# Reading a nanobody interface, swap by swap

The target is a virulence factor domain-containing protein from Chloroflexota.

Target sequence: MTAKYQIIYWRDIPAQVKMKIGRKRSSRPLSARFMAAVDAAAMQAGLTDSDGYMAEWRMGDCQEIPGEPEAFAEALVAQLEADYPGDRLRQMVKQGGWEA

Starting nanobody, numbered sequentially rather than by an antibody scheme: QVQLVESGGGLVQAGGSLRLSCVVSGSISRAYIMGWYRQAPGKQRELVAAIFSLGATSYVDSVKGRFTISKDNAKKTVYLQMNSLKPEDTADYFCNLARISPTGEKVWGQGTQVTVSS

Predicted structure:
């Protein structure tokens, strides 16, 4: 039985990793700096009401996971933490949550 | 932009070994997950092994202990070392690159055939 993962973004900023294993679902948030960046980007973009903010959530493609799902999710979180250093997130905030 | 070219497939007797290579051309400046999939005739393509750009690896149970995925960043190449091959490993093997991004771009190679004779 394969498991699947999905990364959840606010605009281009990642926020959490969702896992599907059979009928079970779980999610792992990234460190707090990611949601802080989402909040700051939403303020920068003028999306201060609930509807505007909620409309910008995006679900990445659901993809297969080989092997142990929890170990894979842990590795994926570590990869995301390393790939988004603070200056990358600060630039995204200046751009309202978009990159490039 | 990014292209994947597999090589190293062939005919080998059961118990033998092969090393597949997947050469990446083009720019890969951000995080990715690369994987090897295989497809036997009449079957669905299945994920066999994956490697993160930071080096973490994962395998399906049927190949654990026999297959090893690795990479060489300088050569922009990902390998699948296949040991203790069995006839049921016979398949077309495909390299895949999935970017870790909101669009989730995926790139596939053309495949390389592995045939394991008894």
């Amino acid at each position: 039985m394969t498991a699947k993962y999905q990364i959840i973004y606010w605009r281009d900023i990642p926020a959490q990793v969702k896992m599907k294993i059979g009928r079970k679902r779980s999610s792992r948030p990234l460190s707090a700096r990611f949601m802080a960046a989402v909040d700051a980007a939403a303020m920068q973009a003028g999306l201060t009401d609930s509807d505007g903010y909620m409309a910008e959530w995006r679900m990445g493609d659901c993809q297969e996971i080989p092997g142990e799902p929890e170990a894979f999710a842990e590795a994926l979180v570590a990869q995301l933490e390393a790939d988004y250093p603070g200056d990358r997130l600060r630039q995204m905030v200046k751009q309202g949550g978009w990159e490039a | 932009q990014v292209q994947l070219v597999e090589s190293g497939g062939g005919l080998v007797q059961a118990g033998g070994s092969l090393r597949l290579s997947c050469v990446v051309s083009g720019s890969i400046s951000r995080a990715y997950i690369m994987g090897w999939y295989r497809q036997a005739p009449g079957k669905q393509r299945e994920l066999v092994a994956a490697i993160f750009s930071l080096g973490a690896t994962s395998y399906v149970d049927s190949v654990k202990g026999r297959f090893t995925i690795s990479k060489d960043n300088a050569k922009k190449t990902v390998y699948l070392q296949m040991n203790s091959l069995k006839p049921e490993d016979t398949a077309d093997y495909f390299c895949n690159l999935a970017r870790i991004s909101p669009t989730g771009e995926k790139v596939w190679g053309q495949g390389t055939q592995v045939t394991v004779s008894s």

All the structures and binding effects described here are computed, not measured.

## CDR2 and the target helix

Design 1 makes the swap F52Y in the binder's CDR2. The predicted consequence is greatly weakened binding relative to the starting nanobody, which serves as the baseline until a design improves on it. The binder's Phe52 rests against Phe72, Ala75, Leu76 and Gln79 on a target helix, whereas the tyrosine version cannot be placed reliably on the target. Tyrosine adds only a hydroxyl, so this largely nonpolar patch probably lacks either the room or a hydrogen-bond partner for it.

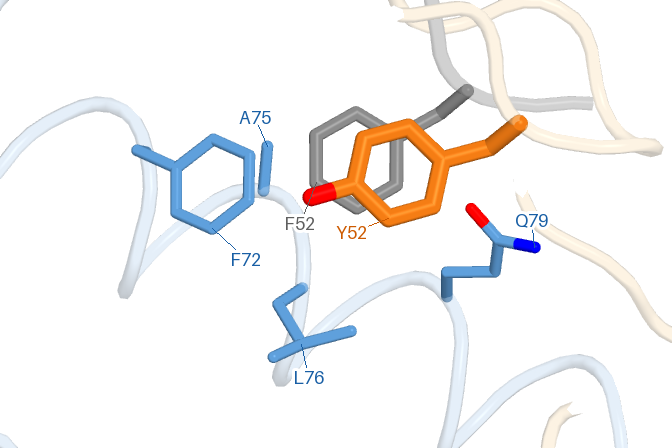
F52Y, with the old side chain in gray, the new one in orange, and target Phe72, Ala75, Leu76 and Gln79 in blue. Throughout, dashed lines are the polar contacts of just the one model drawn; some don't hold up in repeat predictions, and the text doesn't count them.

Design 2 pairs F52I with Y59V. Put simply, the binder is predicted to stick about as well as before, and the baseline stays. Its Ile52 reaches the same four helix residues, suggesting that an aromatic ring is not essential. Its Val59 keeps the hydrogen bond to target Gly67, which joins two backbones and so needs no particular side chain. Binder Lys106 loses its contact with target Gln63.

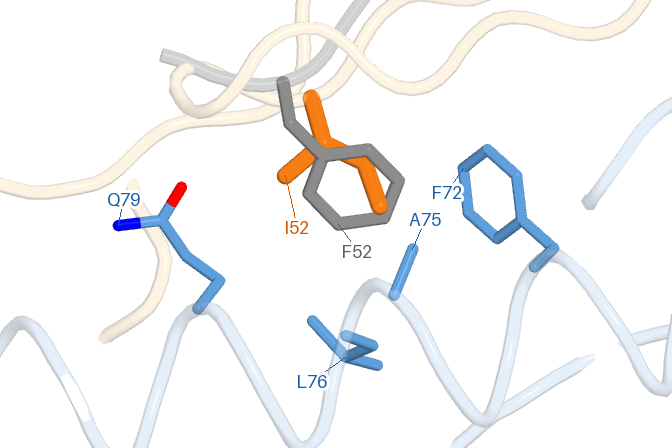
F52I beside target Phe72, Ala75, Leu76 and Gln79.

## Around target Pro66, Asp12 and Arg88

Design 3 combines S58A, S101T, T103R and G104R: a much worse binder, by prediction. The binder's Ala58 still meets target Pro66, and its Thr101 keeps the backbone hydrogen bond to target Tyr9. Its Arg103 gains a salt bridge to target Asp12 and a hydrogen bond to the backbone of target Glu99, while its Arg104 finds no lasting partner. Elsewhere, binder Ile33 and Ala50 lose their packing. No single swap can be blamed, but notice that a new salt bridge does not guarantee a gain.

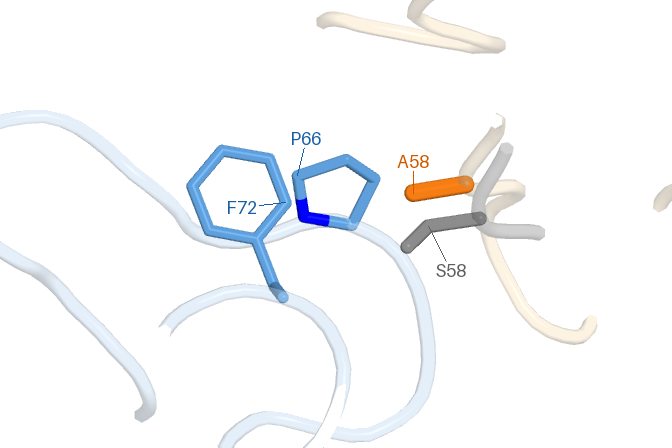
S58A with target Pro66 and Phe72.

Design 4 tries R30L in CDR1, and the computed consequence is weakened binding. Binder Arg30 lies against target Arg88, so removing one of two neighboring positive charges might seem helpful. Leu30, however, makes no stable contact, and binder Ala31 and Ile33 lose some packing even as CDR2 gains some. Arginines can stack despite their charge, and that contact may be worth more than the repulsion costs.

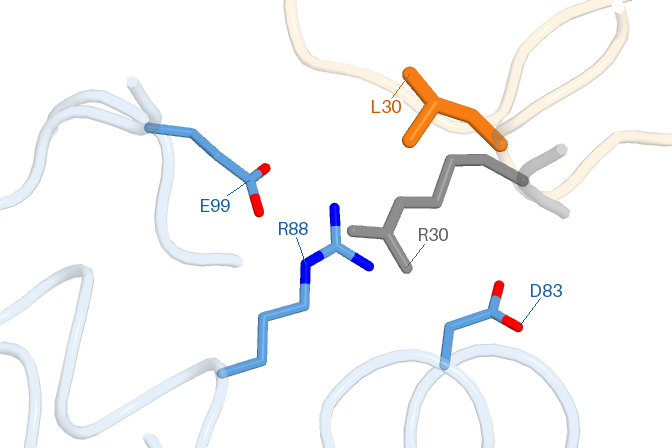
R30L near target Asp83, Arg88 and Glu99.

## The helix face and the strands beside CDR3

Design 5 carries F52W and A98V. In plain terms, they are expected to make the binder stick far less tightly. The baseline has Phe52 on the target helix and Ala98 just grazing target Gln63, while the variant has no dependable bound arrangement to inspect. Tryptophan may be too bulky here, which would fit the tyrosine result, though A98V could also contribute.

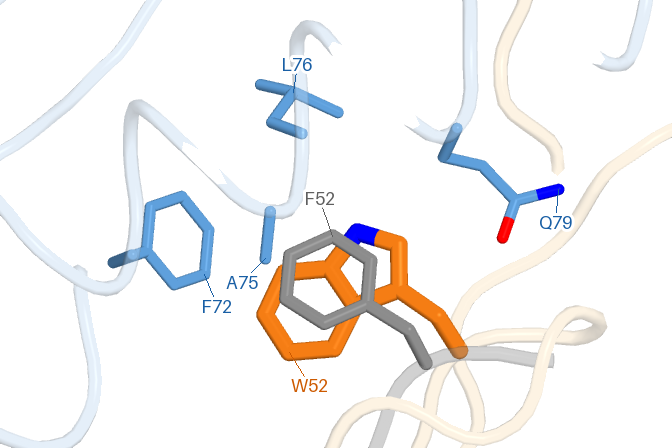
F52W with target Phe72, Ala75, Leu76 and Gln79.

Design 6 puts R99E and P102V into CDR3: a far worse predicted binder. In the baseline, binder Arg99 has no regular target partner, while binder Pro102 nestles against target Tyr9, Asp12 and Arg58. The variant's position on the target is uncertain, so contacts cannot explain the drop. Either reversing a charge or losing proline's rigid ring could disturb the loop.

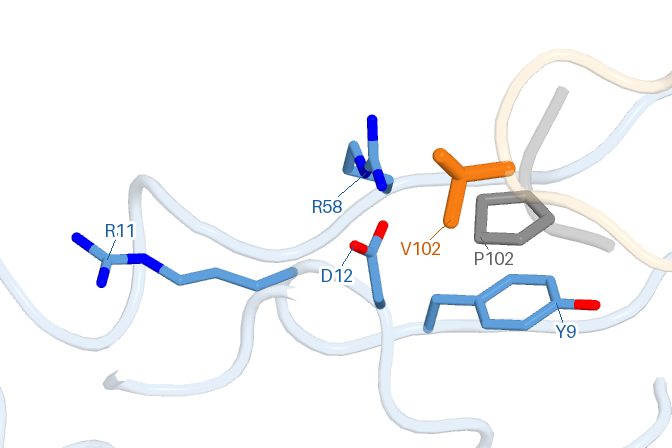
P102V, with the variant laid onto the earlier design's pose, near target Tyr9, Arg11, Asp12 and Arg58.

Design 7 brings together F52N, Y59Q, I100Q and K106R. The modelled consequence is sharply weakened binding, again without a trustworthy complex. Two swaps put polar amides where the binder had hydrophobic contacts: Phe52 on the helix face, and Ile100 against target Leu76 and Leu80. Burying an amide without hydrogen-bond partners is costly, which makes these two plausible culprits, although neither is tested alone.

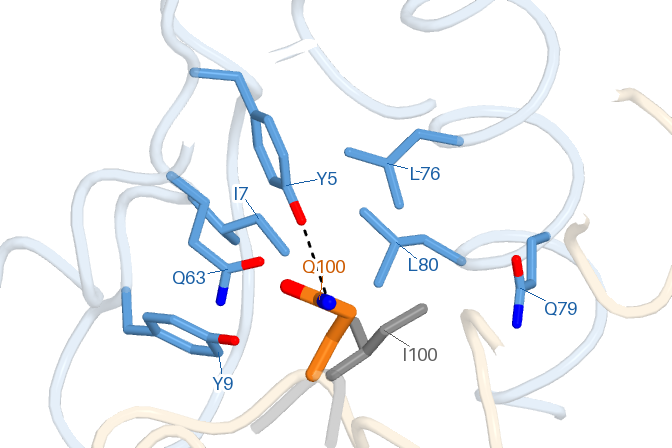
I100Q among target Tyr5, Ile7, Tyr9, Leu76 and Leu80.

Design 8 joins P102V to T103Y. Put simply, the pair is predicted to loosen the binder's hold. Binder Val102 retains target Tyr9 and Arg58 but loses Asp12. At binder position 103, threonine only brushes target Asp61, and tyrosine only brushes target Asp12 and Arg58. The larger ring seems to offer little in return for what proline supplied.

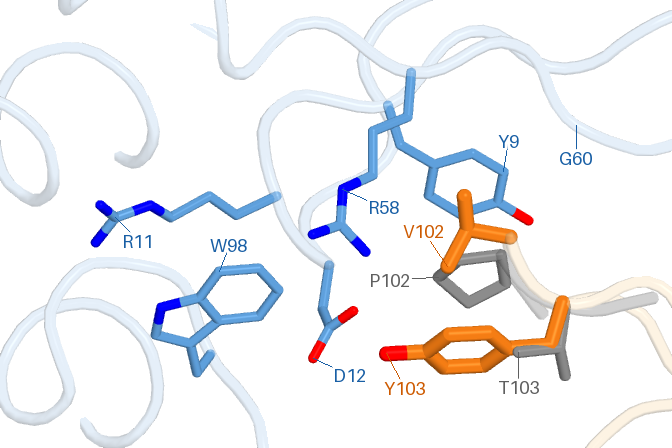
P102V and T103Y near target Tyr9, Asp12, Arg58 and Trp98.

## The neighborhoods of target Gln79 and Asp61

Design 9 has L54H, A98Q, G104R and K106T: a much poorer binder in the prediction. Binder His54 still touches target Gln79, but trades leucine's backbone hydrogen bond with that residue for a bond to the backbone of target Ala75. In CDR3, Gln98 makes only glancing contact, Arg104 forms a salt bridge with target Asp61, and Thr106 gives up target Gln63. Binder Ile33 and Ala50 lose packing, as in design 3. Both designs contain G104R, which is suggestive but does not isolate it.

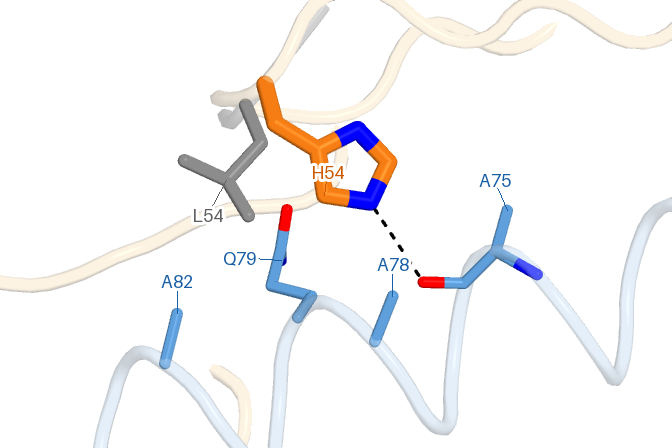
L54H beside target Ala75, Ala78, Gln79 and Ala82.

Design 10 applies F52I, S53R, S58E and T103M, with greatly weakened binding as the predicted consequence. The new polar contacts look attractive: binder Arg53 forms a salt bridge with target Asp83, and binder Glu58 hydrogen-bonds to the backbone of target Glu68. The binder's Met103 stays peripheral. Meanwhile its Ile52 misses target Leu76, its Ile100 leaves target Leu80, and its Pro102 leaves target Asp12. Exposed polar contacts may be poor compensation for lost packing.

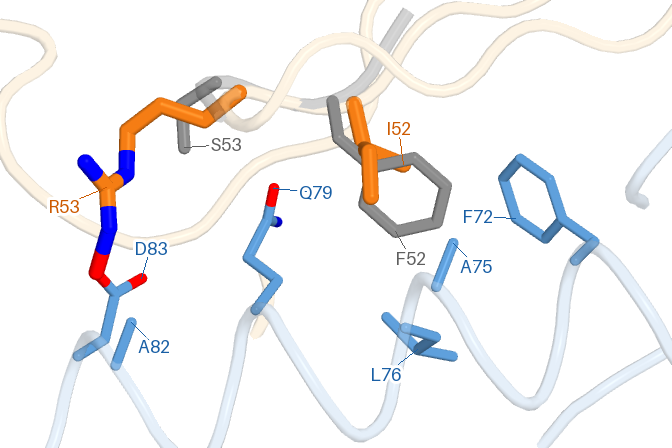
F52I and S53R with target Phe72, Leu76, Gln79 and Asp83.

Design 11 makes R30Q, I33V, L54I and Y59S. In short, the binder is expected to stick much less tightly. Its Gln30 loses target Arg88, and its Val33 only skims target Tyr5, where isoleucine met both Tyr5 and Phe72. Its Ile54 and Ser59 preserve their backbone hydrogen bonds, and Ile54 adds target Ala78. The visible losses thus lie in CDR1, consistent with R30L, though the four effects cannot be separated.

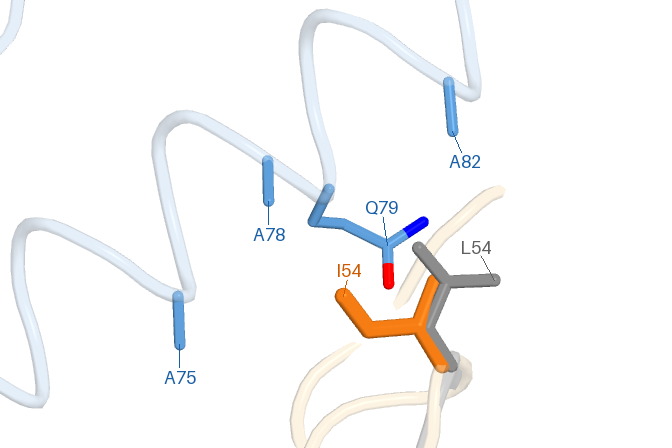
L54I with target Ala75, Ala78, Gln79 and Ala82.

Design 12 uses S53T and P102A: a worse binder, as computed. Binder Ser53 hydrogen-bonds to target Gln79, but threonine hardly reaches it, perhaps because its extra methyl group reorients the hydroxyl. Binder Ala102 keeps only target Tyr9, losing Asp12 and Arg58. Each swap removes something, and either could account for the decline.

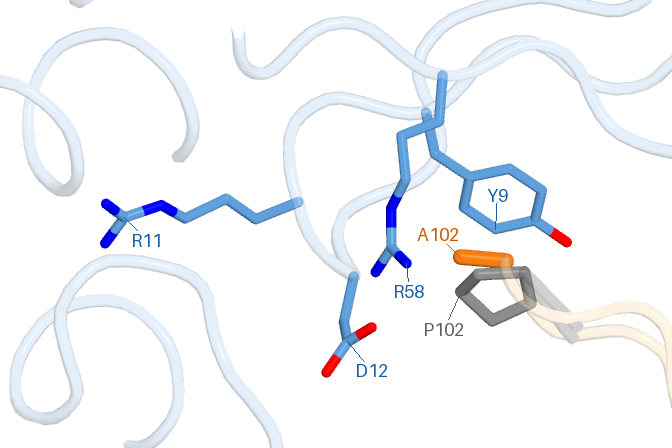
P102A near target Tyr9, Arg11, Asp12 and Arg58.

Design 13 tests G104S alone. The predicted consequence is essentially preserved binding, so the starting nanobody remains the baseline. Binder Gly104 scarcely meets target Asp61 and Gln63, whereas serine has a side chain to rest on Asp61. Binder Ile33 also comes away from target Tyr5 and Phe72. The gain and loss may cancel, or both may matter little.

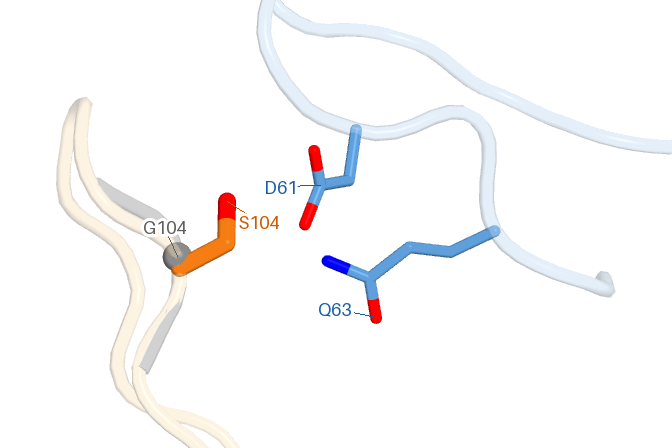
G104S beside target Asp61 and Gln63.

## Target Asp83 and the loop from Gln63 to Glu68

Design 14 couples A31S with A98L. Put simply, these swaps are predicted to make the binder stick more tightly, and both enter the baseline. Binder Ser31 keeps alanine's contacts with target Gln79 and Asp83 and adds a hydrogen bond to Asp83, a natural partner for a hydroxyl. The longer Leu98 in CDR3 settles against target Gln63, to which binder Lys106 now hydrogen-bonds. These gains apparently outweigh lost packing at binder Arg30 and Ile33, though the credit cannot be divided between the swaps.

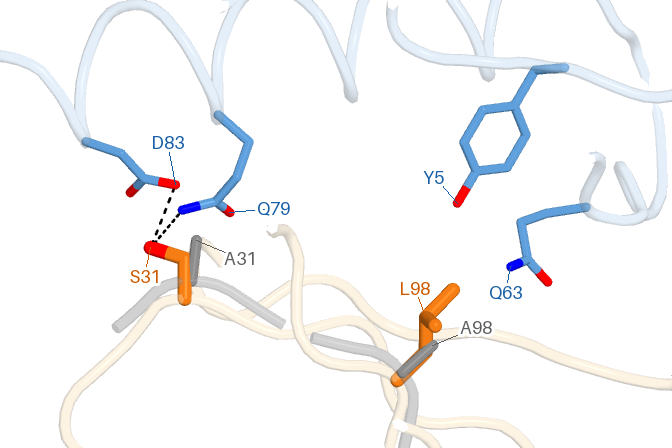
A31S and A98L with target Tyr5, Gln63, Gln79 and Asp83.

Design 15 adds A50V, S58A, Y59V and G104S: a better predicted binder, and all four are carried forward. In the baseline it replaces, binder Ala50 only grazes target Pro66, whereas valine reaches both Pro66 and Phe72, a nonpolar surface suited to its methyl groups. Binder Ala58 still rests on target Pro66 but gives up serine's hydrogen bond to that backbone and its contact with Phe72. The binder's Val59 keeps the bond to target Gly67, and its Ser104 meets target Asp61. Since Y59V and G104S appear earlier in neutral designs, Val50 is a plausible contributor, but this design cannot prove it.

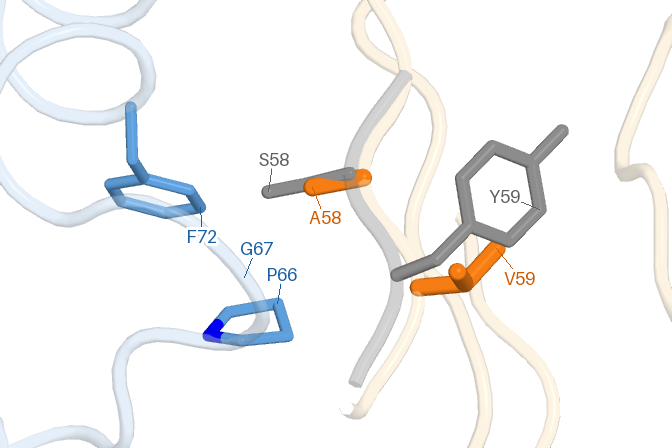
S58A and Y59V beside target Pro66, Gly67 and Phe72.

## The surfaces around target Tyr9 and Phe72

Design 16 introduces S101T. The computed consequence is little or no change in binding, and the baseline keeps serine. Both residues hydrogen-bond to target Tyr9 through the binder's backbone, which probably explains why an extra methyl group matters so little. Binder Leu54 loses its packing against target Gln79 without an evident penalty.

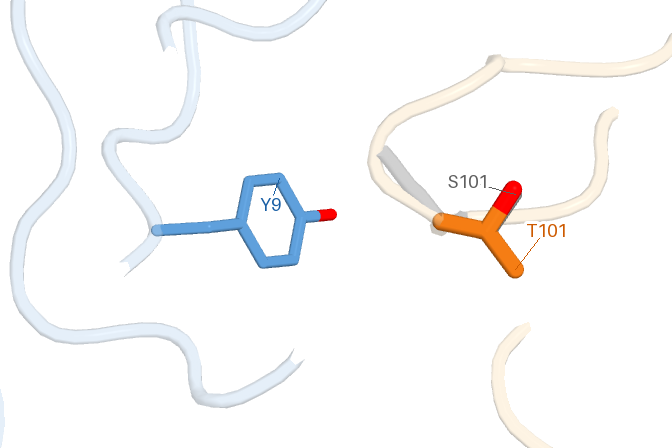
S101T with target Tyr9.

Design 17 combines the reversal V50A with R99E. Simply put, the binder is expected to stick less tightly, and neither swap is kept. Its Ala50 falls back to faint contact with target Pro66 and Phe72, and its position 99 has no stable partner as either arginine or glutamate. Binder Arg30 exchanges packing on target Arg88 for a salt bridge to the target's own Glu99. The result supports a role for valine, although R99E also appears in design 6 and may carry a cost itself.

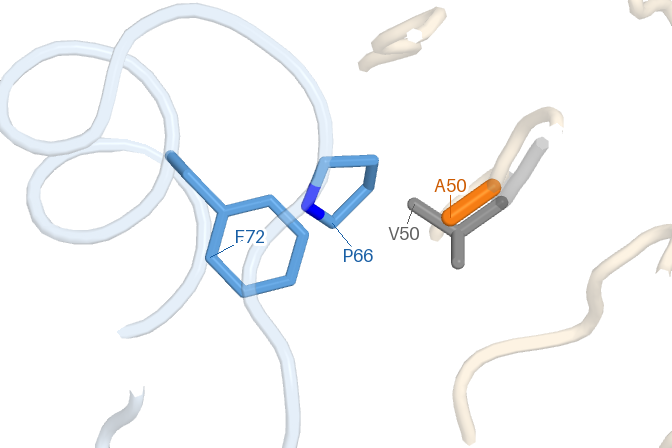
V50A beside target Pro66 and Phe72.

Design 18 makes F52W and A58Y: a far worse binder, by prediction, so the baseline stands. Binder Trp52 touches the same four helix residues as phenylalanine, while binder Tyr58 lies on target Gly67 and Glu68 instead of Pro66. Some contacts appear elsewhere, but binder Val50 loses target Phe72, binder Ser31 no longer packs against target Asp83, and binder Leu47 loses target Glu64. The two larger rings may shift how the whole nanobody sits.

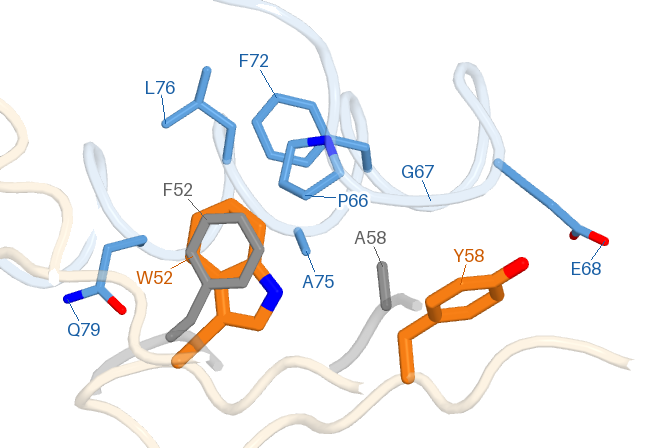
F52W and A58Y with target Pro66, Gly67, Glu68, Phe72 and Leu76.

Design 19 makes the single swap I100L. The predicted consequence is strengthened binding, and leucine is kept. In the preceding baseline, binder Ile100 sits only loosely among target Ile7, Tyr9, Leu76, Gln79, Leu80 and Tyr84. Leucine fits against target Ile7, Leu76 and Leu80, and its backbone hydrogen-bonds to target Tyr9. The side chains are the same size, so branching one carbon farther out probably suits this hydrophobic site between strand and helix. Binder Tyr32 and Ser104 also gain hydrogen bonds, while binder Leu54 lets go of target Gln79.

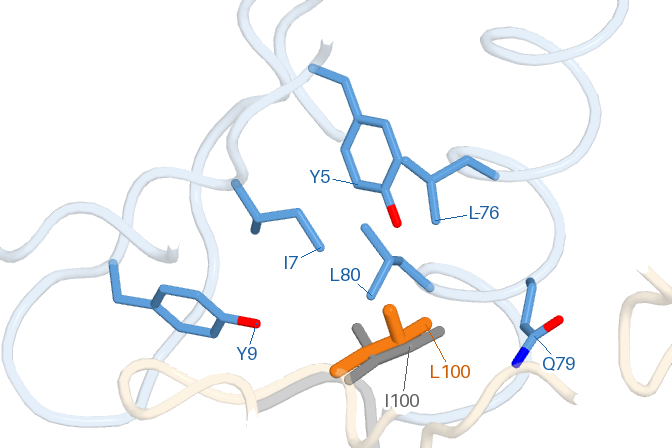
I100L among target Ile7, Tyr9, Leu76, Gln79 and Leu80.

## The interface as a whole

Design 19 is the best overall, with a confidently modelled interface and much better predicted binding than the starting nanobody. It carries A31S, A50V, S58A, Y59V, A98L, I100L and G104S.

Its sequence: QVQLVESGGGLVQAGGSLRLSCVVSGSISRSYIMGWYRQAPGKQRELVAVIFSLGATAVVDSVKGRFTISKDNAKKTVYLQMNSLKPEDTADYFCNLLRLSPTSEKVWGQGTQVTVSS

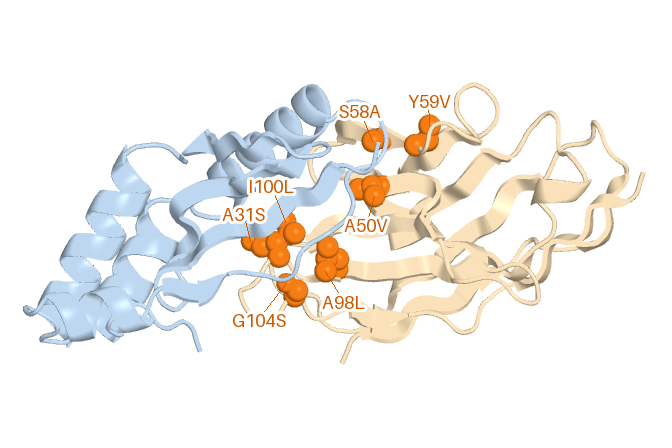
The whole final complex, with the target in pale blue, the binder in pale orange and the side chains that differ from the start as orange spheres.

The predictions favor closely fitted hydrophobic side chains at the center of this interface. At binder position 52, phenylalanine covers the target helix around Phe72 and Leu76, and isoleucine is tolerated in one setting. At binder position 100, leucine bridges target Ile7, Leu76 and Leu80, the only improvement traced to a single swap. The binder's Val50 against target Pro66 and Phe72, and its Leu98 against target Gln63, each belong to a favored combination.

Around that center, the predictions favor mostly small side chains on the binder: Ser31 bonding to target Asp83 and Arg88, Ser53 to target Gln79, Ser104 to the backbone of target Asp61, and Ala58 resting on target Pro66. They also favor keeping the binder's Arg30 beside target Arg88 and its Pro102 against target Tyr9 and Arg58. Binder positions 59 and 101 bond through their backbones and accept at least some substitution.

The changes to avoid, on these predictions, are larger or more polar residues at binder position 52 and the replacement of its Arg30 or Pro102. Long charged side chains at the rim also deserve caution: every design whose new arginine forms a salt bridge has much weaker predicted binding, although each carries other swaps and loses packing elsewhere.